# An antibody Fv against the SATB2 CUTL domain

A tyrosine, the second of an adjacent pair in a surface loop, stands out at this site on the CUTL domain of the human DNA-binding protein SATB2. Both chains of the starting antibody Fv meet it, and their loops spread onto the neighbouring helices.

Target sequence: KLEDLPAEQWNHATVRNALKELLKEMNQSTLAKECPLSQSMISSIVNSTYYANVSATKCQEFGRWYKKYKKIKV

Starting design: VH: QVQLVQSGAEVKKPGASVKVSCKASGYTFTSYLMHWVRQAPGQGLEWMGYILPYDGDAKYHQNFKDRVTMTRDTSISTAYMELSRLRSDDTAVYYCARLGAGSDDPEDEDYWGQGTTVTVSS VL: DIVMSQSPSSLSASVGDRVTITCKSSQSVYHSDEKKNVLAWYQQKPGKSPKLLIYWASTRASGVPDRFSGSGSGTDFTLTISSLQPEDFATYYCQQLRSPITFGQGTKLEIK

Predicted structure:
């Protein structure tokens, strides 16, 4: 499970995967209010219009948020 | 350490296709974008597109969109770029590259293959 | 596409000289989520793959000598080599990753 992944192991692919999973539950504007990514960044990662890897620092920040988010939601 | 090793030189006739391979080692192949960049003799660098090996989703530059296909085989950590309907101005060195996000973090480092020369001539 | 225009296209210089190469982009290369100008400088020698020198406009890549420095923001960027060494004669490219990747046309640095 992604929520069990240590923060240092988060990367572009796991962030993209997590975003796709979350977007099954909510729209991009709602997700942008919850997570540490802007709506435009969420859209570009999911739609393959982000031309760089998401930095390791940003991936780890997102991973820490995702783990906390999943614990609250149980 | 991280290596990107590409397939050998190719000589093709106009109208043919070429498929260049790029085998990755030293990192988790599926986790990072793989870019393809070419360079015609005496010319600059031209980005062709990328693939995310995790899910196989690819994005191509508009100039190549109709002729290029980027794929991968995750079981052997290898990315592929296939260019069809070749013409003489496709003569170039083709590189695969893992382009960094631009930080000191080792996960954000920049790595390039050695290049594959493709010559298209009648 | 964001057009990257380099100046000069070529130049001749002597060992020990200070060299400045400029790169102008047709649009800003600043990325608000990363809070960085996503602009890199590459060195390429004949027959070799490009080598990253500078990323995020001003940060040297690992192993790059401190005589290489980058500066600038938004649309105007500069690569400076403070004291040329024999191994620095090469072609230099700027690159943006803010949008579909584009490179400058290159600056060939030759020995005088």
């Amino acid at each position: 499970k992604l929520e069990d992944l240590p923060a240092e192991q988060w990367n572009h692919a796991t962030v993209r995967n997590a975003l796709k999973e979350l977007l099954k539950e909510m729209n991009q504007s709602t997700l942008a209010k919850e997570c540490p990514l802007s709506q435009s960044m969420i859209s570009s990662i999911v739609n393959s219009t982000y031309y760089a890897n998401v930095s390791a620092t940003k991936c780890q920040e997102f991973g820490r948020w995702y783990k906390k988010y999943k614990k609250i939601k149980v | 350490q991280v290596q990107l090793v590409q397939s050998g030189a190719e000589v093709k006739k106009p109208g043919a296709s070429v498929k260049v391979s790029c085998k990755a080692s030293g990192y988790t192949f599926t986790s990072y974008l793989m870019h393809w960049v070419r360079q015609a003799p005496g010319q600059g660098l031209e980005w062709m597109g990328y693939i995310l090996p995790y899910d196989g989703d690819a994005k191509y530059h508009q100039n190549f969109k109709d002729r290029v296909t980027m794929t991968r085989d995750t079981s052997i950590s290898t990315a592929y770029m296939e260019l069809s309907r070749l013409r003489s101005d496709d003569t170039a060195v083709y590189y695969c590259a893992r382009l960094g996000a631009g930080s000191d973090d080792p996960e954000d480092e920049d790595y390039w293959g050695q290049g594959t020369t493709v010559t298209v001539s009648s | 596409d964001i057009v990257m225009s380099q100046s000069p296209s070529s130049l001749s210089a002597s060992v020990g000289d200070r060299v400045t190469i400029t790169c102008k982009s047709s649009q800003s290369v600043y990325h608000s989520d990363e809070k960085k100008n996503v602009l890199a400088w590459y060195q390429q020698k004949p027959g070799k793959s490009p080598k990253l020198l500078i990323y995020w406009a001003s940060t040297r890549a690992s192993g790059v000598p401190d005589r290489f420095s980058g500066s600038g923001s938004g649309t105007d960027f500069t690569l400076t080599i403070s004291s040329l060494q024999p191994e620095d004669f090469a072609t230099y490219y700027c690159q943006q990753l803010r949008s579909p990747i584009t490179f400058g046309q290159g600056t060939k640095l030759e020995i005088k």

All structures and outcomes here come from computation, not from measured binding. Binder residues carry H: (heavy) or L: (light), and unprefixed residues belong to the target. Numbering is sequential along each chain, not by an antibody scheme. Each mutant is built on and compared with the template, the best design so far.

## CDR-H1 and the target helix after N11

Mutant 1 is H:S31G/L:R98L. H:S31 hydrogen-bonds to N11 and the A13 backbone, while L:R98 has no stable contact. Due to these edits, the predicted interaction is greatly reinforced, and this becomes the template. H:G31 bonds backbone to backbone with both H12 and A13, and L:L98 grazes Y51. Glycine may let CDR-H1 settle closer to the helix, though either edit could be responsible.

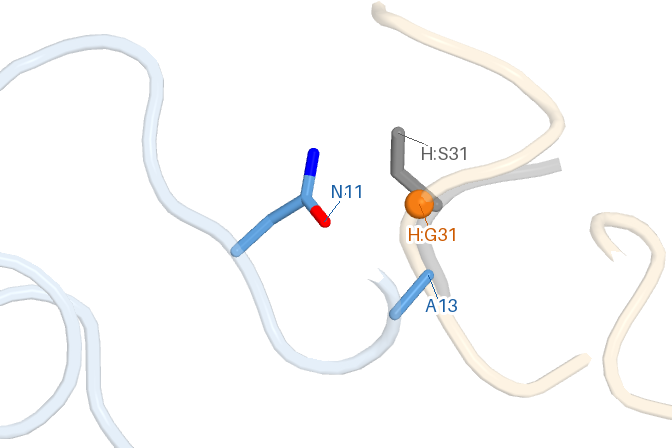
H:S31G beside N11 and A13, with the old side chain gray, the new residue orange and target residues blue. Throughout, dashed lines are the polar contacts of just the one model drawn; only those that persist from model to model count as bonds in the text.

Mutant 2 is H:Y32L/H:D105V/L:P100V/L:I101V. H:Y32 rests on N11 and N53, H:D105 on A56 and L:P100 on Y51, which L:I101 brushes. Introducing these edits is predicted to leave binding intact, and the template stays. H:L32 keeps only N53, H:V105 leaves the target, and both light-chain valines remain by Y51. These positions seem fairly tolerant.

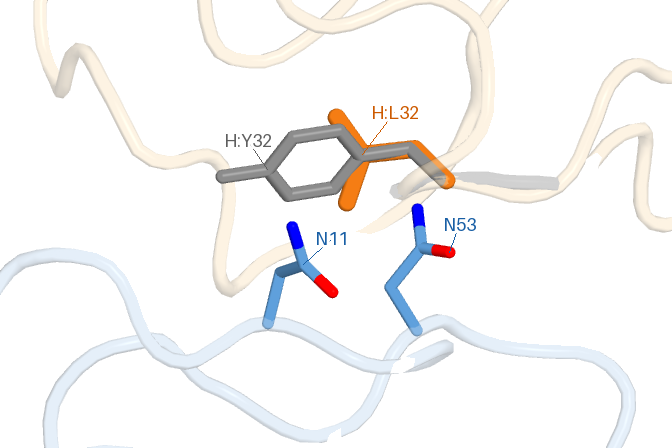
H:Y32L with N11 and N53.

Mutant 3 is H:T30I/L:H31M. H:T30 skims A13, and L:H31 skims M41 and Y50. The computed verdict for this pair: no real effect, so neither is kept. H:I30 remains marginal and L:M31 leans on Y50, apparently too small a change to matter.

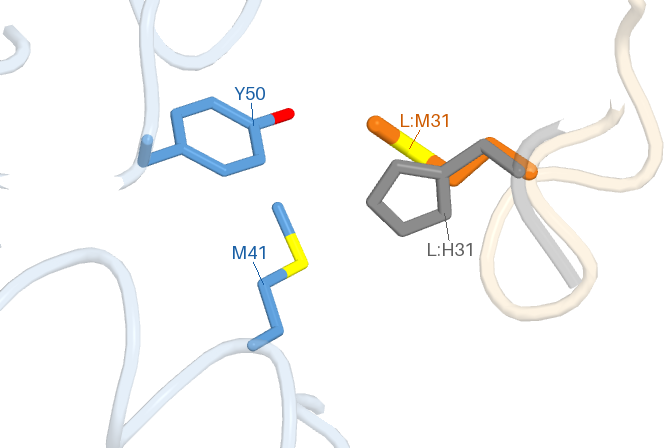
L:H31M with M41 and Y50.

Mutant 4 is H:G31S/H:Y54D/H:E109F/L:K36N. H:G31 holds the helix backbone, H:Y54 covers A13 and N17 and bonds to N17, and the other two have no stable partner. The predicted effect on binding: probable large impairment. H:S31 trades the backbone bonds for one to N11, and H:D54 keeps the N17 bond but stops packing there. H:Y32 and H:L33 also lose packing, suggesting a poorer seat on the helix.

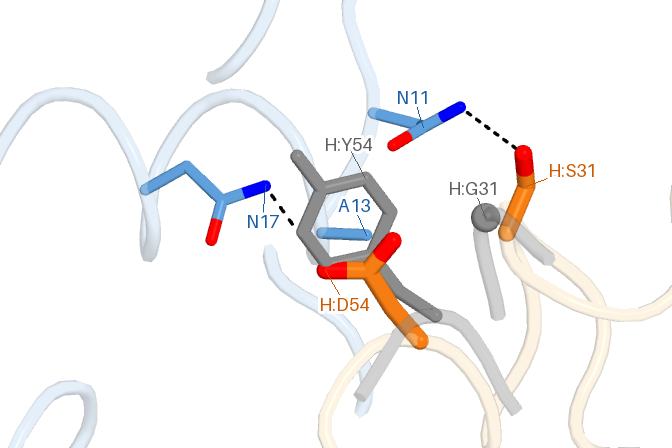
H:Y54D and H:G31S with N11, A13 and N17.

## CDR-H2 and the acidic residues of CDR-H3

Mutant 5 is H:D57H/H:D108S/L:E34Y. H:D57 forms a salt bridge with R16 and bonds to S48. H:D108 lies against S55 and A56, bonding to the A56 backbone, and L:E34 grazes M41 and Y50. After these edits, the binder is expected to bind more loosely. H:H57 still reaches R16 and S48 but without the salt bridge, and H:S108 disengages. L:Y34 gains packing and a Y50 hydrogen bond, which seemingly cannot make up for the lost aspartates.

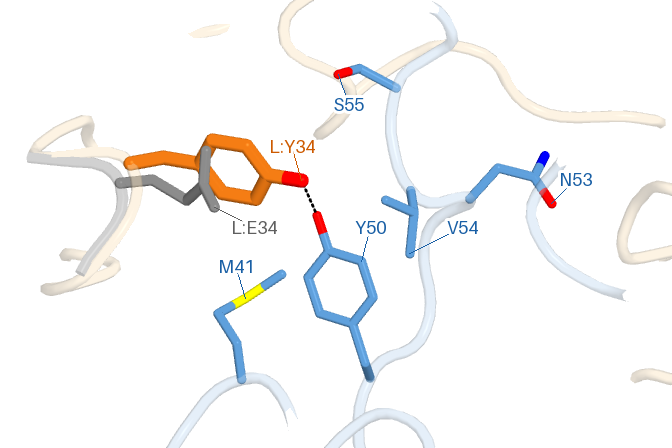
L:E34Y with M41, Y50, N53, V54 and S55.

Mutant 6 is H:L52Y/H:D108T/L:S99F/L:P100L. H:L52 sits on H12 and A13, H:D108 on S55 and A56, and L:P100 on Y51, with L:S99 at that ring's edge. Set against the template, its predicted binding is judged far worse. The complex cannot be modelled reliably, so contacts offer no explanation. Crowding by the larger side chains is only a guess.

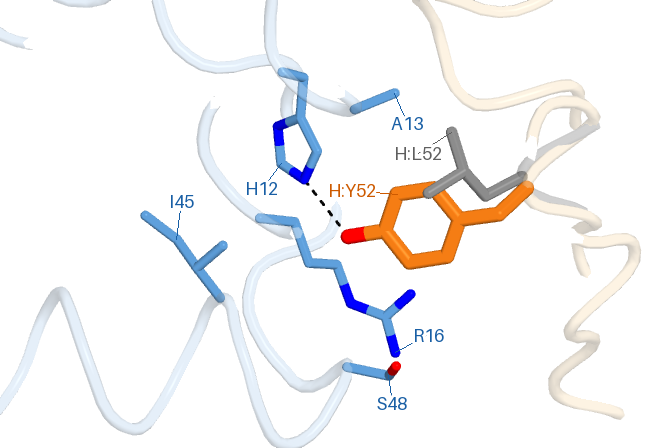
H:L52Y with H12, A13, R16, I45 and S48.

Mutant 7 is H:T28Q/H:D108Y. H:T28 just reaches N11, and H:D108 bonds to the A56 backbone. Due to these edits, the modelled interaction is undermined. H:Q28 bonds to N11, and H:Y108 lies along N53, V54 and S55, bonding to their backbone. These added contacts do not explain the decline. A56 begins a helix, where exposed backbone amides may prefer a carboxylate.

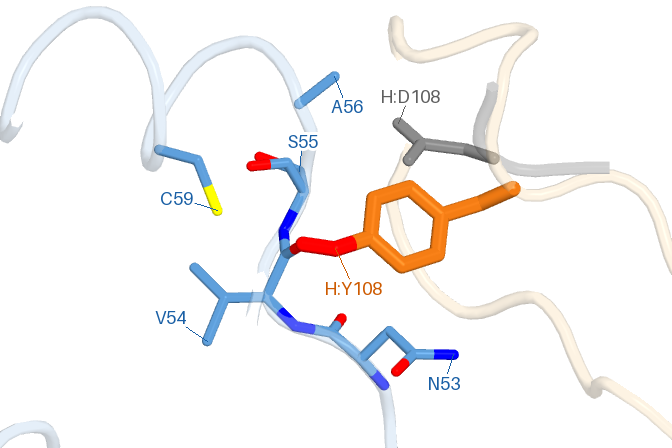
H:D108Y with N53, V54, S55, A56 and C59.

Mutant 8 is H:G31S/H:Y54D/L:L98R. H:G31 bonds to H12 and A13, H:Y54 covers A13 and N17, and L:L98 brushes Y51. Introducing these edits is predicted to lower binding sharply. H:S31 regains N11 but loses H12, H:D54 no longer packs against N17, and L:R98 leaves Y51. This is the starting design plus H:Y54D, so undoing mutant 1 could account for the loss, and the aspartate's own effect is unclear.

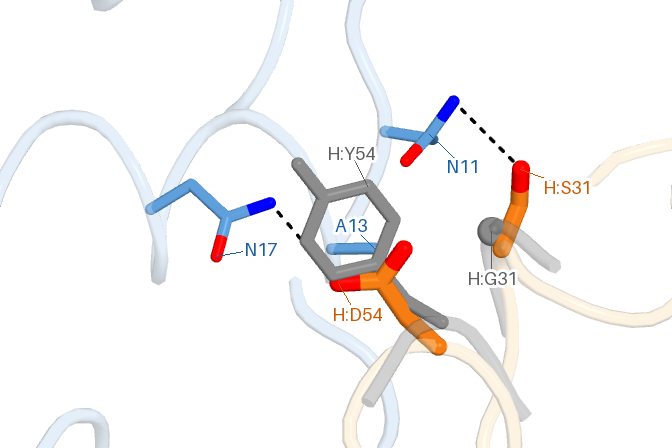
H:G31S and H:Y54D with N11, A13 and N17.

## Around the target's tyrosine loop

Mutant 9 is H:A101G/H:D110A/L:V38F/L:A61E. Only H:A101 has a stable contact, against S55. The computed verdict for this set: favorable, and it becomes the template. L:F38 packs against Y50, H:G101 skims N53 and S55, and L:H31 and L:L97 settle onto M41 and A52, respectively. An aromatic ring reaching a tyrosine that valine misses is a plausible cause, but no mutant isolates it.

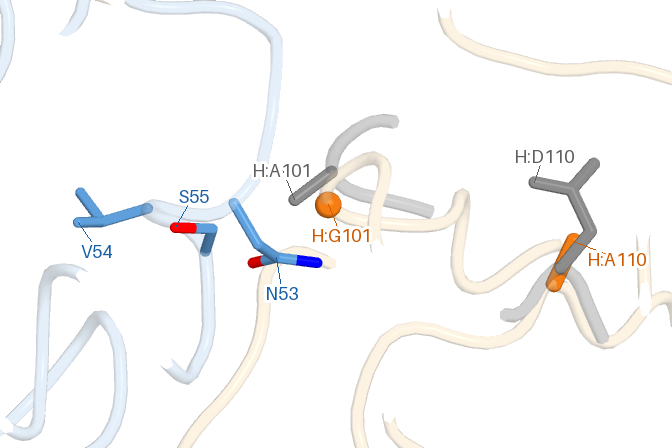
H:A101G and H:D110A with N53, V54 and S55.

Mutant 10 is H:E109Q/L:K36G, at positions with no lasting target contact. The predicted effect on binding: a probable wash, and the template stays. Neither new residue engages the target. Elsewhere, new bonds from H:D105 to T57 may offset the loss of the H:D55 salt bridge to K20 and the H:D108 bond to A56.

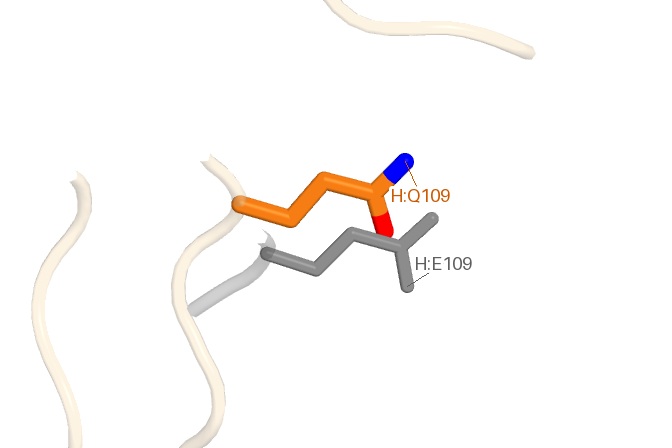
H:E109Q, with no target residue near enough to draw.

Mutant 11 is H:G31S/H:L33F/H:G101A/L:E34D. H:G31 holds the helix backbone, H:L33 fits among H12, A52 and N53, H:G101 skims the loop, and L:E34 rests on M41. After these edits, the binder is expected to bind far more loosely. H:S31 loses the helix backbone bonds, H:A101 has no stable contact, and H:F33 extends to Y51 while H:H35 loses its bond there. Extra bulk in CDR-H1 may displace the target, outweighing the new links from L:D34 to Y50 and K58.

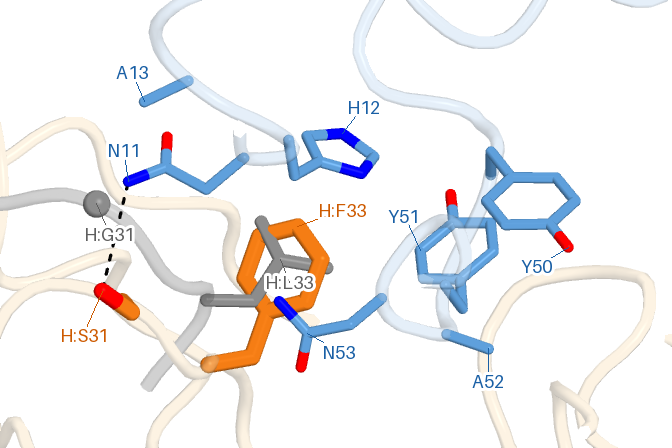
H:L33F and H:G31S with N11 to A13 and Y50 to N53.

Mutant 12 is H:G101A/L:H31D. H:G101 lightly meets N53 and S55, and L:H31 lies on M41. Compared with the template, its predicted binding is judged equivalent, and it is not kept. H:A101 packs against N53 and S55, while L:D31 only grazes S40. Unless the edits cancel, neither position seems demanding.

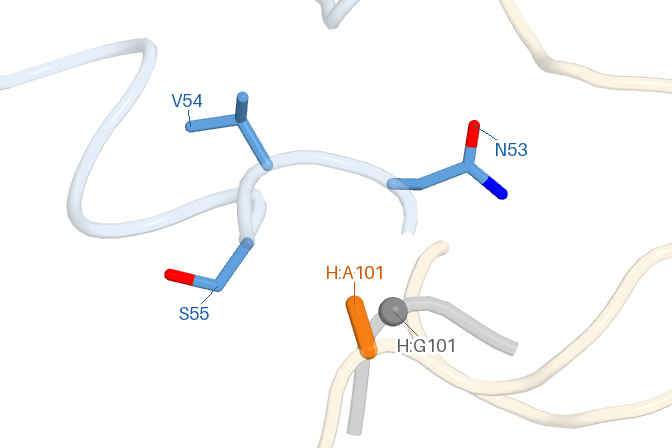
H:G101A with N53, V54 and S55.

Mutant 13 is H:L33G/H:G101S/L:H31D/L:I101P. H:L33 contacts H12, A52 and N53, H:G101 skims N53 and S55, L:H31 meets M41, and L:I101 meets Y51. With these edits, the modelled interaction is essentially undisturbed, and the template stays. H:G33 loses its packing but keeps the backbone bond to N53, H:S101 also bonds to N53, and L:P101 stays on Y51. A gap at H:33 seems tolerable, perhaps because the serine compensates.

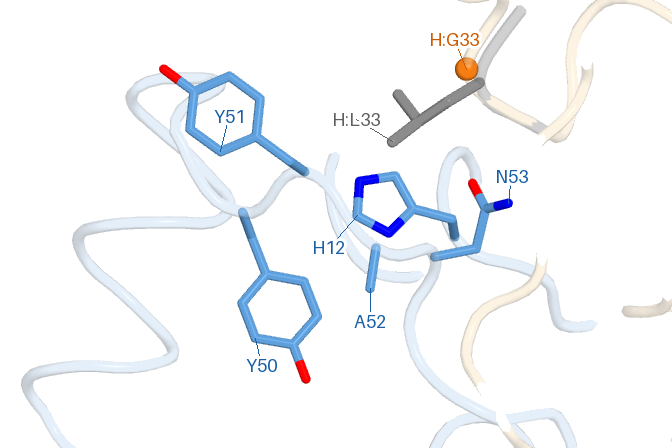
H:L33G with H12 and Y50 to N53.

Mutant 14 is H:S103G/H:D105S/L:T59S. H:D105 rests on A56, and the others have no stable contact. Introducing these edits is predicted to raise binding slightly, making this the template. H:G103 brushes S55, H:S105 brushes A56 and T57, and L:S59 stays clear. Such faint contacts do not explain the small gain.

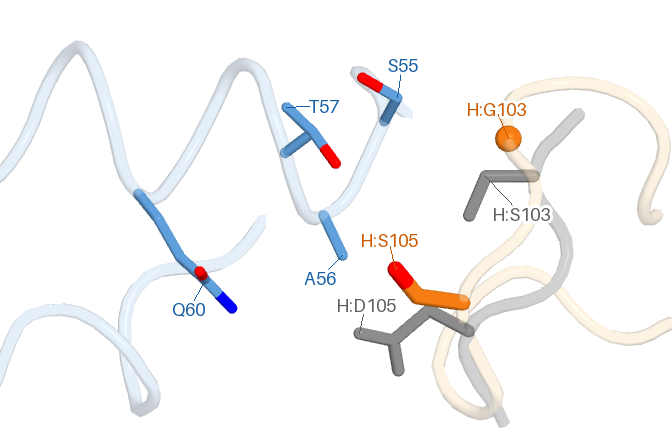
H:D105S and H:S103G with S55, A56, T57 and Q60.

Mutant 15 is H:G31I/H:Y50W/H:D108F. All three original residues bond to target backbone: H:G31 at H12 and A13, H:Y50 at S48 and Y50, and H:D108 at A56. The computed verdict for this set: strongly unfavorable. Those bonds all vanish. H:I31 shifts to N11 and N53, H:W50 retains packing against S48 and Y51, and H:F108 disengages. Hydrophobic bulk appears a poor substitute for these polar contacts, though the blame cannot be divided.

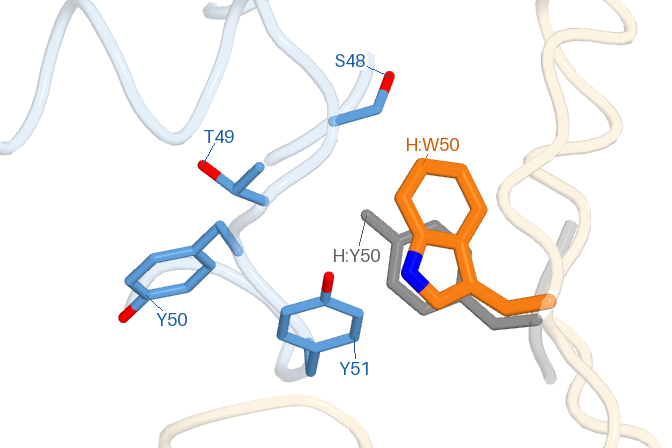
H:Y50W with target S48, T49, Y50 and Y51.

Mutant 16 is H:L33F/L:E34L/L:L97A. H:L33 sits among H12, A52 and N53, L:E34 on M41 and L:L97 on A52. The predicted effect on binding: probable severe impairment. H:F33 reaches Y51, which loses its contacts with H:H35 and H:W47, and both new light-chain residues only skim the loop. The parallel with mutant 11 suggests that phenylalanine is too large here, although lost light-chain packing may contribute.

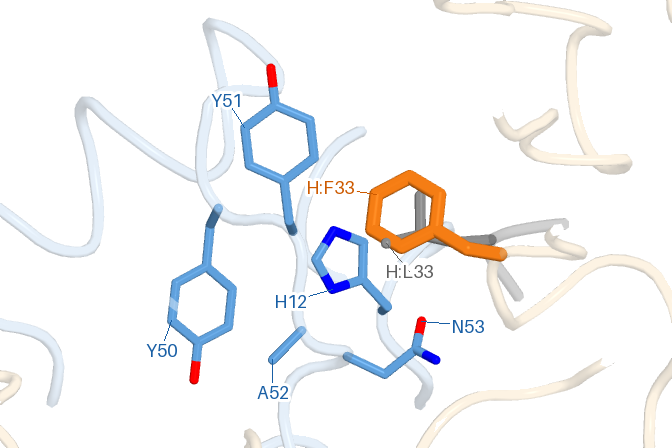
H:L33F with H12 and Y50 to N53.

## The whole interface

The best design is mutant 14, with predicted binding far better than the start and a confidently modelled interface. It carries H:S31G/H:A101G/H:S103G/H:D105S/H:D110A and L:V38F/L:T59S/L:A61E/L:R98L.

Final design: VH: QVQLVQSGAEVKKPGASVKVSCKASGYTFTGYLMHWVRQAPGQGLEWMGYILPYDGDAKYHQNFKDRVTMTRDTSISTAYMELSRLRSDDTAVYYCARLGGGGDSPEDEAYWGQGTTVTVSS VL: DIVMSQSPSSLSASVGDRVTITCKSSQSVYHSDEKKNFLAWYQQKPGKSPKLLIYWASSRESGVPDRFSGSGSGTDFTLTISSLQPEDFATYYCQQLLSPITFGQGTKLEIK

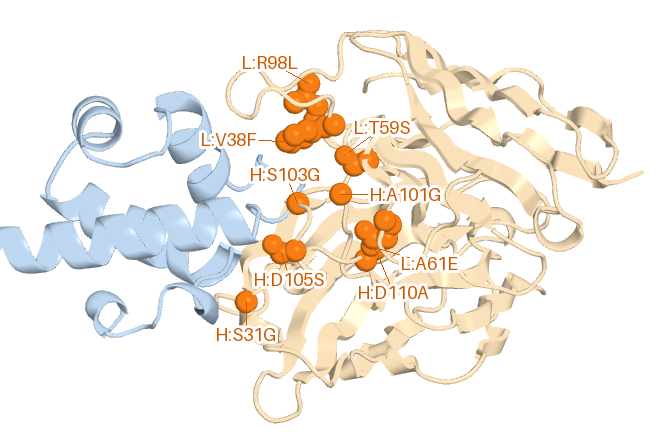
The final complex, with the target pale blue, the binder pale orange and side chains that differ from the start as orange spheres.

Along the target helix from H12 to K20, the predictions favor glycine at H:31 for a close backbone approach. Every mutant that replaces it fares far worse, always alongside other edits. The best design also keeps H:L52 and H:Y54 for packing, and the acidic H:D55 and H:D57 facing the basic R16 and K20.

At the tyrosine loop, they favor hydrophobic packing combined with hydrogen bonds to the target backbone. H:W47, H:Y50 and L:P100 surround Y51, the aromatic L:F38 meets Y50, and leucines at H:33 and L:97 cover A52. H:H35 and H:Y50 bond to the loop backbone, and aspartate at H:108 secures A56 just beyond it.

The predictions disfavor serine or isoleucine at H:31, phenylalanine at H:33, and sets that replace H:D108 or enlarge H:Y50 or H:L52. These lessons come from combined edits, but together they suggest that extra contacts from a bigger side chain seldom repay the loss of existing backbone bonds.